The target is the Bacteriophage T5 Orf172 DNA-binding domain-containing protein.

Target sequence: MNRREERKRIDELRRNHRGSVKDILTDPAYPPDDPHNIPGVYFIVQYADWVNGGKPYQVKIGKSDDPRRRLADLQTGNPAELDLAHVIYAPDSVRRHALETDLQHSFRHLHVVREWFSWCDELSDYISTSCREQCWERWYL

Starting nanobody, numbered sequentially along the chain: QVQLQESGGGLVQAGGSLRLSCAVSGIDSDSVSVYWYRQAPGKQRELVAIIALSGDTFYADSAKGRFTISRDNTKNTVYLQMDNLKPEDTAVYYCNAVQRVPDYWGQGTQVTVSS

Predicted structure:
């Protein structure tokens, strides 16, 4: 993406979003080189042990003020490989909880058990779109 | 076109009550999460209350026990009932409707609480 397109994108984000970009960019706990080391609602994927190619099988939607630590904790109890696919920034516990509730409600048709959901194109597309929008907002404003 | 309009603000004495309304047009009020924020002059905007898609409610510590958020789908409106008001509740109150990616904001309504 060239500079002109980046500037136009940034200007559109500023018009359409309030508060979240400044919180991310000015928060000393939000390192610019690790988009997953932020407090928020996380998507942790589990790969199927029996499937060559490492395709995601299920995804956990949860909240944490430290998603990297949460991933490590979950991995010690799970023989399947887990990966932190995305984190949506939510700096306080009230907004994290509300966002988690909305996402679990929105994807309830994919629900498997507890906080785990079936991996599919719908969820993959959502995560990709959310990552692109949030990473853009964070790094170019 | 989605629009939000806050109303119900005004002047009230300490200990009194107000009900703010967030009228939603262009989309069903139960298809968005609605957030109430407030901002006093010279201060940062702060969260007050949330009503989620599921109907679950969430409150900032400053609002717990005094404020109640609710939704009336027949009027396509979200309410913030504010009881036992204090001078520190003086602010412009905004509603914000959040779908998964785009969000929408109202113009705000002034609440002033006198001692």
């Amino acid at each position: 993406m060239n500079r002109r397109e980046e500037r136009k994108r940034i200007d559109e984000l500023r018009r359409n979003h309030r508060g979240s970009v400044k919180d991310i960019l000015t928060d000393p706990a939000y390192p610019p080189d690790d988009p997953h080391n932020i407090p928020g609602v996380y998507f942790i994927v589990q790969y199927a042990d029996w499937v060559n190619g490492g395709k995601p099988y299920q995804v956990k939607i949860g909240k944490s003020d430290d998603p990297r630590r949460r991933l490590a904790d979950l991995q010690t109890g799970n023989p399947a490989e887990l990966d932190l696919a995305h984190v949506i920034y939510a700096p306080d516990s009230v907004r994290r909880h509300a966002l988690e509730t909305d996402l679990q409600h929105s994807f309830r048709h994919l629900h498997v058990v507890r906080e785990w959901f079936s991996w599919c194109d719908e969820l993959s597309d959502y995560i990709s779109t959310s990552c692109r929008e949030q990473c853009w907002e964070r790094w170019y404003l | 076109q989605v629009q939000l309009q806050e109303s119900g603000g005004g002047l009230v004495q300490a200990g009194g009550s107000l009900r703010l309304s967030c009228a939603v047009s262009g989309i069903d009020s139960d298809s968005v999460s609605v957030y109430w924020y407030r901002q006093a002059p010279g201060k940062q905007r702060e969260l007050v209350a949330i009503i989620a898609l599921s109907g679950d409610t969430f409150y900032a510590d400053s609002a717990k026990g005094r404020f109640t958020i609710s939704r009336d789908n027949t009027k396509n409106t979200v309410y913030l009932q504010m009881d036992n008001l204090k001078p520190e509740d003086t602010a412009v109150y905004y509603c914000n409707a959040v779908q998964r990616v785009p969000d929408y904001w109202g113009q705000g309504t002034q609440v002033t609480v006198s001692s």

Nothing here is measured in a lab: every structure is computed, and every effect on binding is a prediction.

What happens when the binder's phenylalanine 58 is changed to leucine? Computed binding goes down sharply. In the starting design, Phe58 sits in CDR2 and rests against the target's His97, Ala98 and Thr101, all on one helix. With leucine, the binder has no reliable placement on the target. Leucine is still hydrophobic, but it is smaller and branched, so it may fail to cover a surface that suits a flat ring. The starting design remains the current lead.

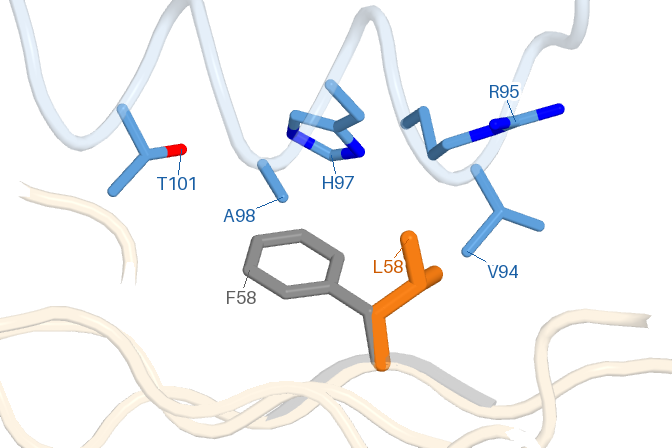
Phenylalanine 58 to leucine, overlaid on the earlier pose near the target's His97, Ala98 and Thr101, with the old side chain gray, the new one orange and target residues blue. In every panel, a dashed line is a polar contact in that particular model; a bond that most other predictions lack is treated as absent in the text.

How does the binder respond to changing tyrosine 35 to proline? This candidate is predicted to bind far worse. Tyr35, in CDR1, lies against the target's Arg95, and an aromatic ring is a good partner for arginine's long stem and flat, charged tip. Proline offers no such surface and also restricts the backbone. Either could explain why the complex becomes uncertain, and Tyr35 stays.

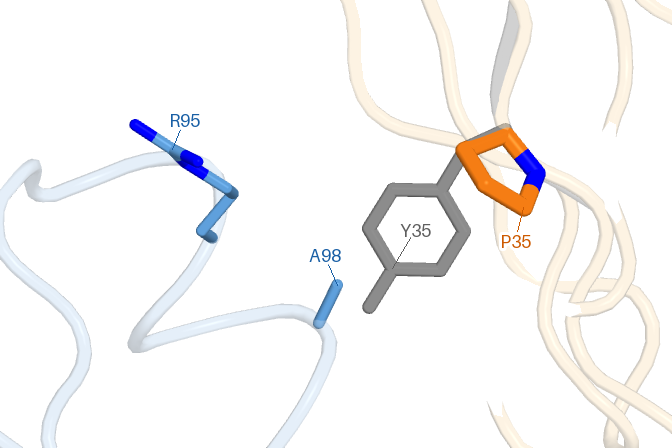
Tyrosine 35 to proline, overlaid on the earlier pose beside the target's Arg95 and Ala98.

What about changing the binder's phenylalanine 58 to tyrosine? The calculation strongly disfavors it. The ring that meets the target's His97, Ala98 and Thr101 gains only a hydroxyl, yet no dependable binding arrangement emerges. Perhaps that group has no room, or would be buried without a hydrogen-bonding partner. Being aromatic is apparently not enough here.

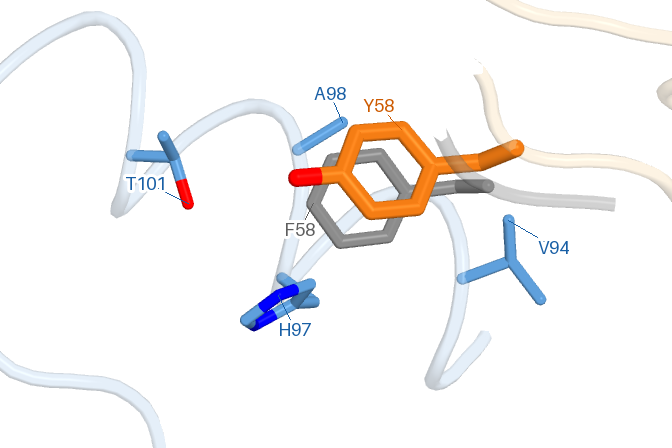
Phenylalanine 58 to tyrosine, with the target's Val94, His97, Ala98 and Thr101.

Does changing alanine 52 to tyrosine affect the interface? It is predicted to impair binding. The binder's Ala52, in CDR2, only grazes the target's Thr101 and Asp102. Tyrosine puts a large ring in that spot, and the binder's position becomes doubtful. The ring plausibly needs more space than the target helix leaves, and the substitution is dropped.

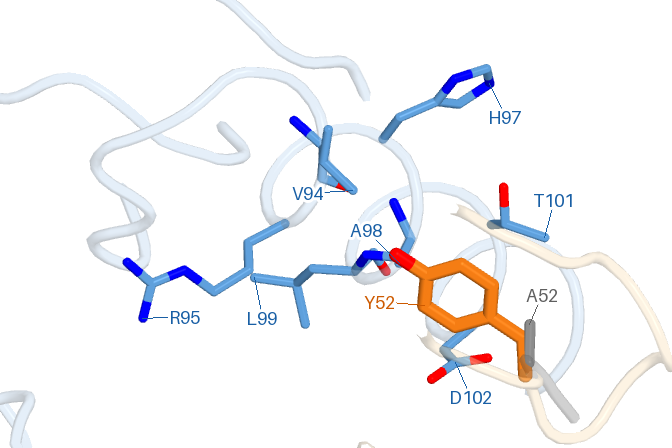
Tyrosine in place of alanine 52, overlaid on the earlier pose near the target's Ala98, Thr101 and Asp102.

How does the binder fare with phenylalanine 58 changed to tryptophan? Computed binding falls steeply. Phenylalanine's fit against the target's His97, Ala98 and Thr101 gives way to an unresolved complex, possibly because the double ring is too bulky. With a smaller, a more polar and a larger side chain all disfavored, this site seems to select for the particular shape of phenylalanine.

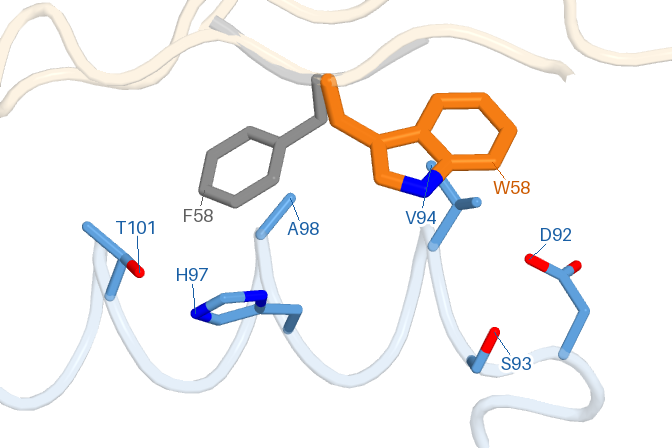
Phenylalanine 58 to tryptophan, overlaid on the earlier pose near the target's Val94, His97, Ala98 and Thr101.

Next door in CDR2, what comes of changing tyrosine 59 to isoleucine? The substitution is expected to hurt a great deal. The binder's Tyr59 makes only glancing contact with the target's Val94, yet the isoleucine candidate cannot be placed with confidence. So light a contact does not explain the loss. Tyr59 may instead support the nanobody's own structure around Phe58, and it is retained.

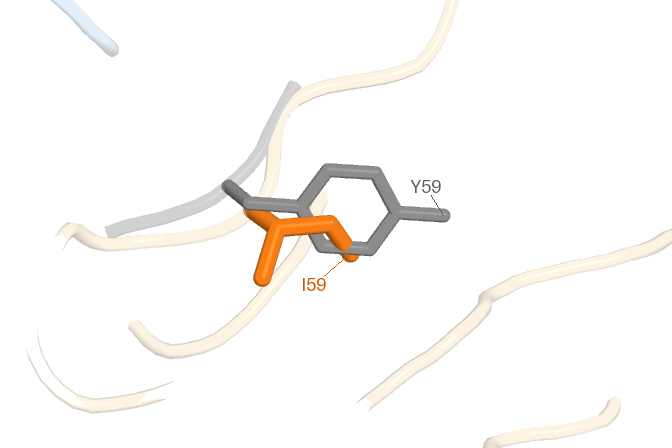
Tyrosine 59 to isoleucine, overlaid on the earlier pose, with no target residue close enough to be drawn.

What is the effect of changing isoleucine 50 to lysine? The binder is predicted to bind much worse. Its Ile50, in CDR2, nestles against the target's Val94, Arg95 and Ala98, a largely nonpolar patch if the arginine's stem is included. Lysine yields no convincing complex. It probably costs twice, removing a compact hydrophobic side chain and bringing a positive charge close to Arg95.

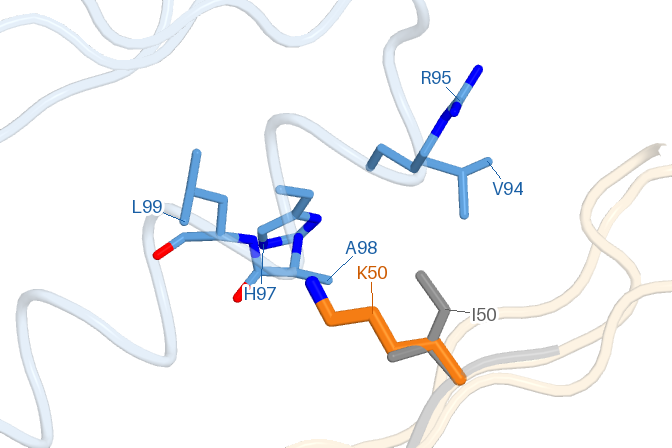
Isoleucine 50 to lysine, overlaid on the earlier pose near the target's Val94, Arg95 and Ala98.

And if the binder's tyrosine 35 is changed to arginine? Computed binding drops a long way. Where a neutral ring lay against the target's Arg95, there would now be another positive charge, and the model settles on no clear arrangement. Repulsion may contribute, though the loss of the ring is what this candidate shares with the proline one. The starting design is still the current lead.

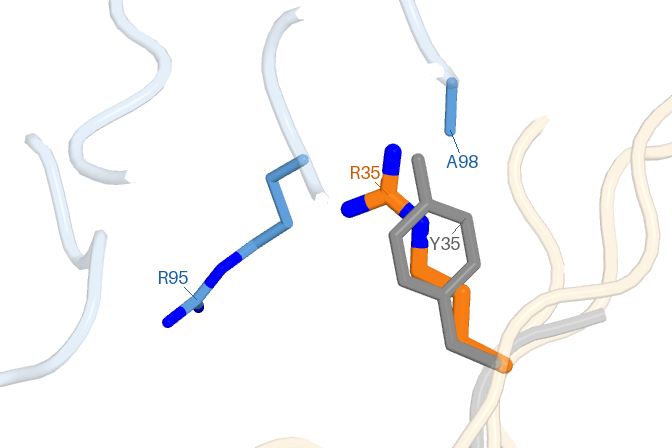
Tyrosine 35 to arginine, beside the target's Arg95 and Ala98.

What does changing alanine 52 to valine do? It is strongly favored by the calculation. Alanine only brushed the target's Thr101 and Asp102, whereas valine packs against Ala98 and Asp102, and the binder shifts its position. Two extra methyl groups seem enough to fill a small gap without the crowding suspected for tyrosine. The Val52 candidate becomes the current lead.

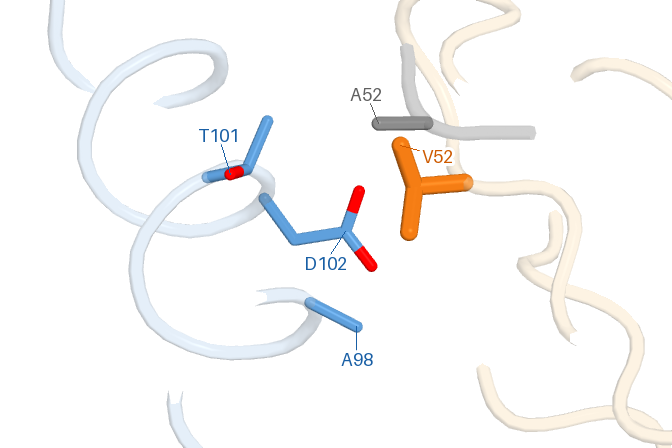
Alanine 52 to valine, with the target's Ala98, Thr101 and Asp102.

Over in CDR3, what follows from changing aspartate 103 to isoleucine? This candidate is predicted to bind worse than the current lead. Neither side chain keeps a lasting contact with the target. The binder moves, and its Val101 comes to rest on the target's Tyr126, so the contacts do not account for the decline. A new contact evidently does not guarantee a better prediction, and Asp103 stays.

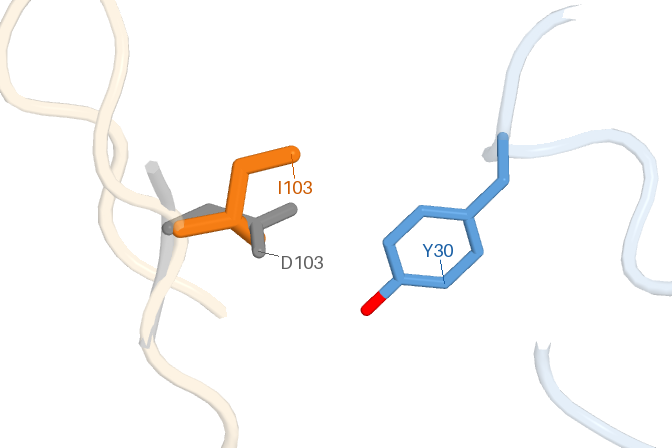
Aspartate 103 to isoleucine, with the earlier binder overlaid on the new pose and the target's Tyr30 drawn.

How does changing valine 52 to arginine play out? It is predicted to impair binding severely. The binder's Val52 fits against the target's Ala98 and Asp102, while arginine leaves the complex poorly defined. Although it could in principle pair with Asp102, its long side chain probably cannot fit, as with tyrosine. Val52 is kept.

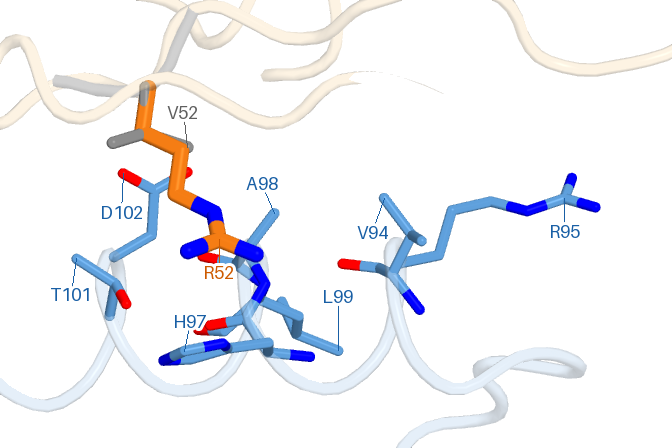
Valine 52 to arginine, overlaid on the earlier pose near the target's Ala98, Thr101 and Asp102.

What if the binder's proline 102 is changed to glycine? Computed binding goes up. Pro102, in CDR3, only skims the target's Glu133, and glycine makes no consistent contact at all. The gains appear elsewhere as the binder repositions: its Leu53 packs against the target's His105, and its Arg100 forms a salt bridge with the target's Glu122. Replacing rigid proline with flexible glycine may let the loop, and with it the whole binder, settle more comfortably. The current lead now carries Val52 and Gly102.

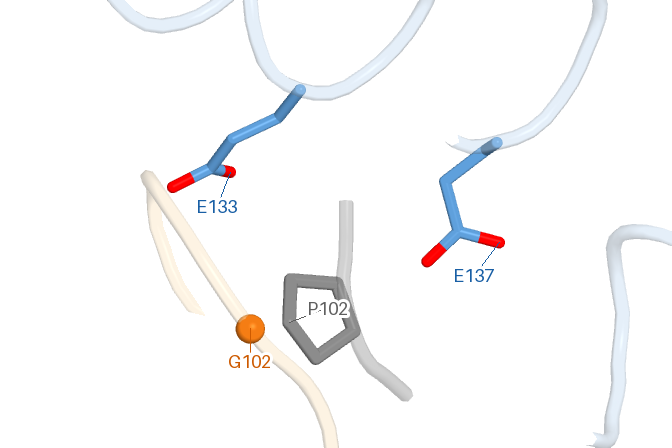
Proline 102 to glycine, with the target's Glu133 and Glu137.

In the same loop, what results from changing arginine 100 to leucine? The substitution is expected to help. The binder's Arg100 lies against the target's Phe107 and Tyr126 and pairs with Glu122. Leucine gives up that salt bridge but keeps both aromatic neighbors, adds packing against the target's Ser106, and makes a backbone hydrogen bond to Tyr126 as the pose adjusts. A compact hydrophobic side chain appears to suit this aromatic patch better, and salt bridges at a protein surface are often worth little because they compete with water. Leu100 joins the current lead.

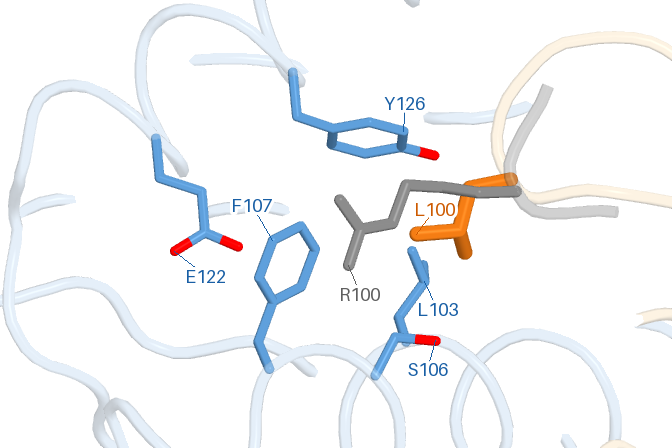
Arginine 100 to leucine, with the target's Ser106, Phe107, Glu122 and Tyr126.

Back in CDR1, how does the binder take to changing tyrosine 35 to lysine? The calculation disfavors it heavily. The ring that rests on the target's Arg95 is gone, and no trustworthy complex is found. As with arginine, like charges may repel, but the proline result suggests that charge is not the only way to spoil this site. All three replacements lack the aromatic ring, and Tyr35 remains.

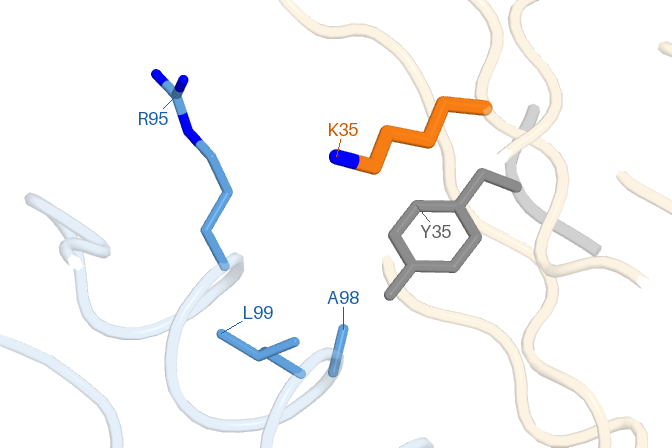
Tyrosine 35 to lysine, with the target's Arg95, Ala98 and Leu99.

What happens when the binder's aspartate 103 is changed to glutamine? Computed binding is essentially unchanged. Aspartate has no persistent target contact, and glutamine only just reaches the target's Arg138 in a shifted pose. Together with the isoleucine result, this suggests a peripheral position that prefers a polar side chain but need not be charged. The current lead keeps Asp103.

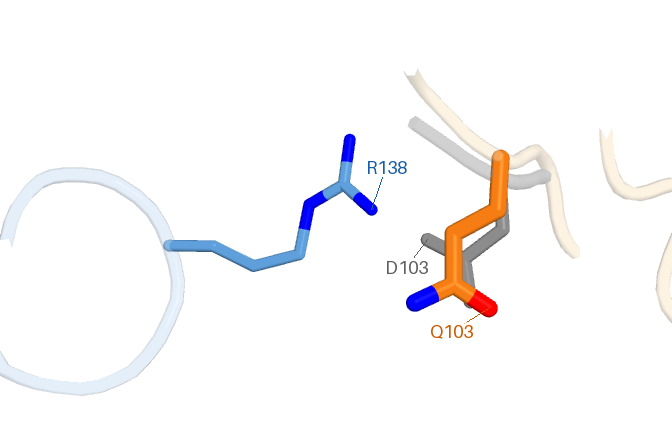
Aspartate 103 to glutamine, with the target's Arg138.

The best design overall carries three substitutions: alanine 52 to valine, arginine 100 to leucine and proline 102 to glycine. It is predicted to bind far better than the starting nanobody, and its interface is modelled with confidence.

Its sequence is: QVQLQESGGGLVQAGGSLRLSCAVSGIDSDSVSVYWYRQAPGKQRELVAIIVLSGDTFYADSAKGRFTISRDNTKNTVYLQMDNLKPEDTAVYYCNAVQLVGDYWGQGTQVTVSS

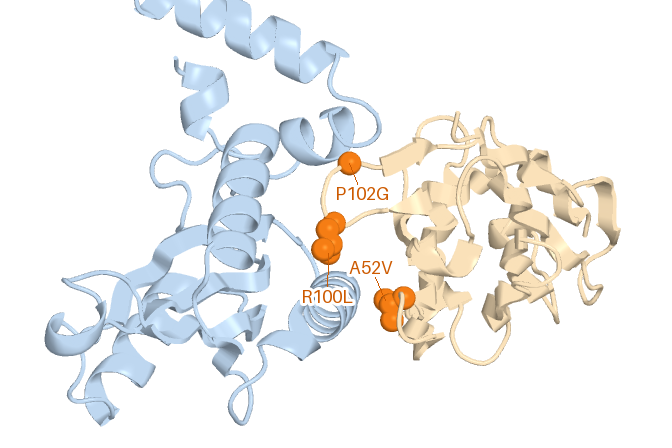
The whole final complex, with the target pale blue, the binder pale orange and the side chains that differ from the start as orange spheres.

What the predictions favor against this target is close, mostly nonpolar packing along the helix that includes Val94 through Phe107. On the binder, that means keeping tyrosine at 35 against the target's Arg95, isoleucine at 50 against Arg95 and Ala98, and phenylalanine specifically at 58 against His97 and Ala98. Position 52 does best with valine, small and branched, beside Ala98 and Asp102. Other binder residues support this face, though none was varied: Leu47 packs on the target's Val94 and Arg95, Ser33 and Leu53 hydrogen-bond to its Asp102, the latter through a backbone bond, and Leu53 and Ser54 meet its His105.

CDR3 covers a second patch. Here the calculation prefers leucine to arginine at binder position 100, against the target's Ser106, Phe107 and Tyr126, while the binder's Val101 rests on the target's Tyr126, Thr129 and Glu133. Glycine is favored over proline at binder position 102, and a polar residue over isoleucine at 103. The changes to avoid in the binder, by these predictions, are positive charges at 35 or 50 near the target's Arg95, proline at 35, long or bulky side chains at 52, even close relatives of phenylalanine at 58, and isoleucine in place of Tyr59, however little that tyrosine touches the target.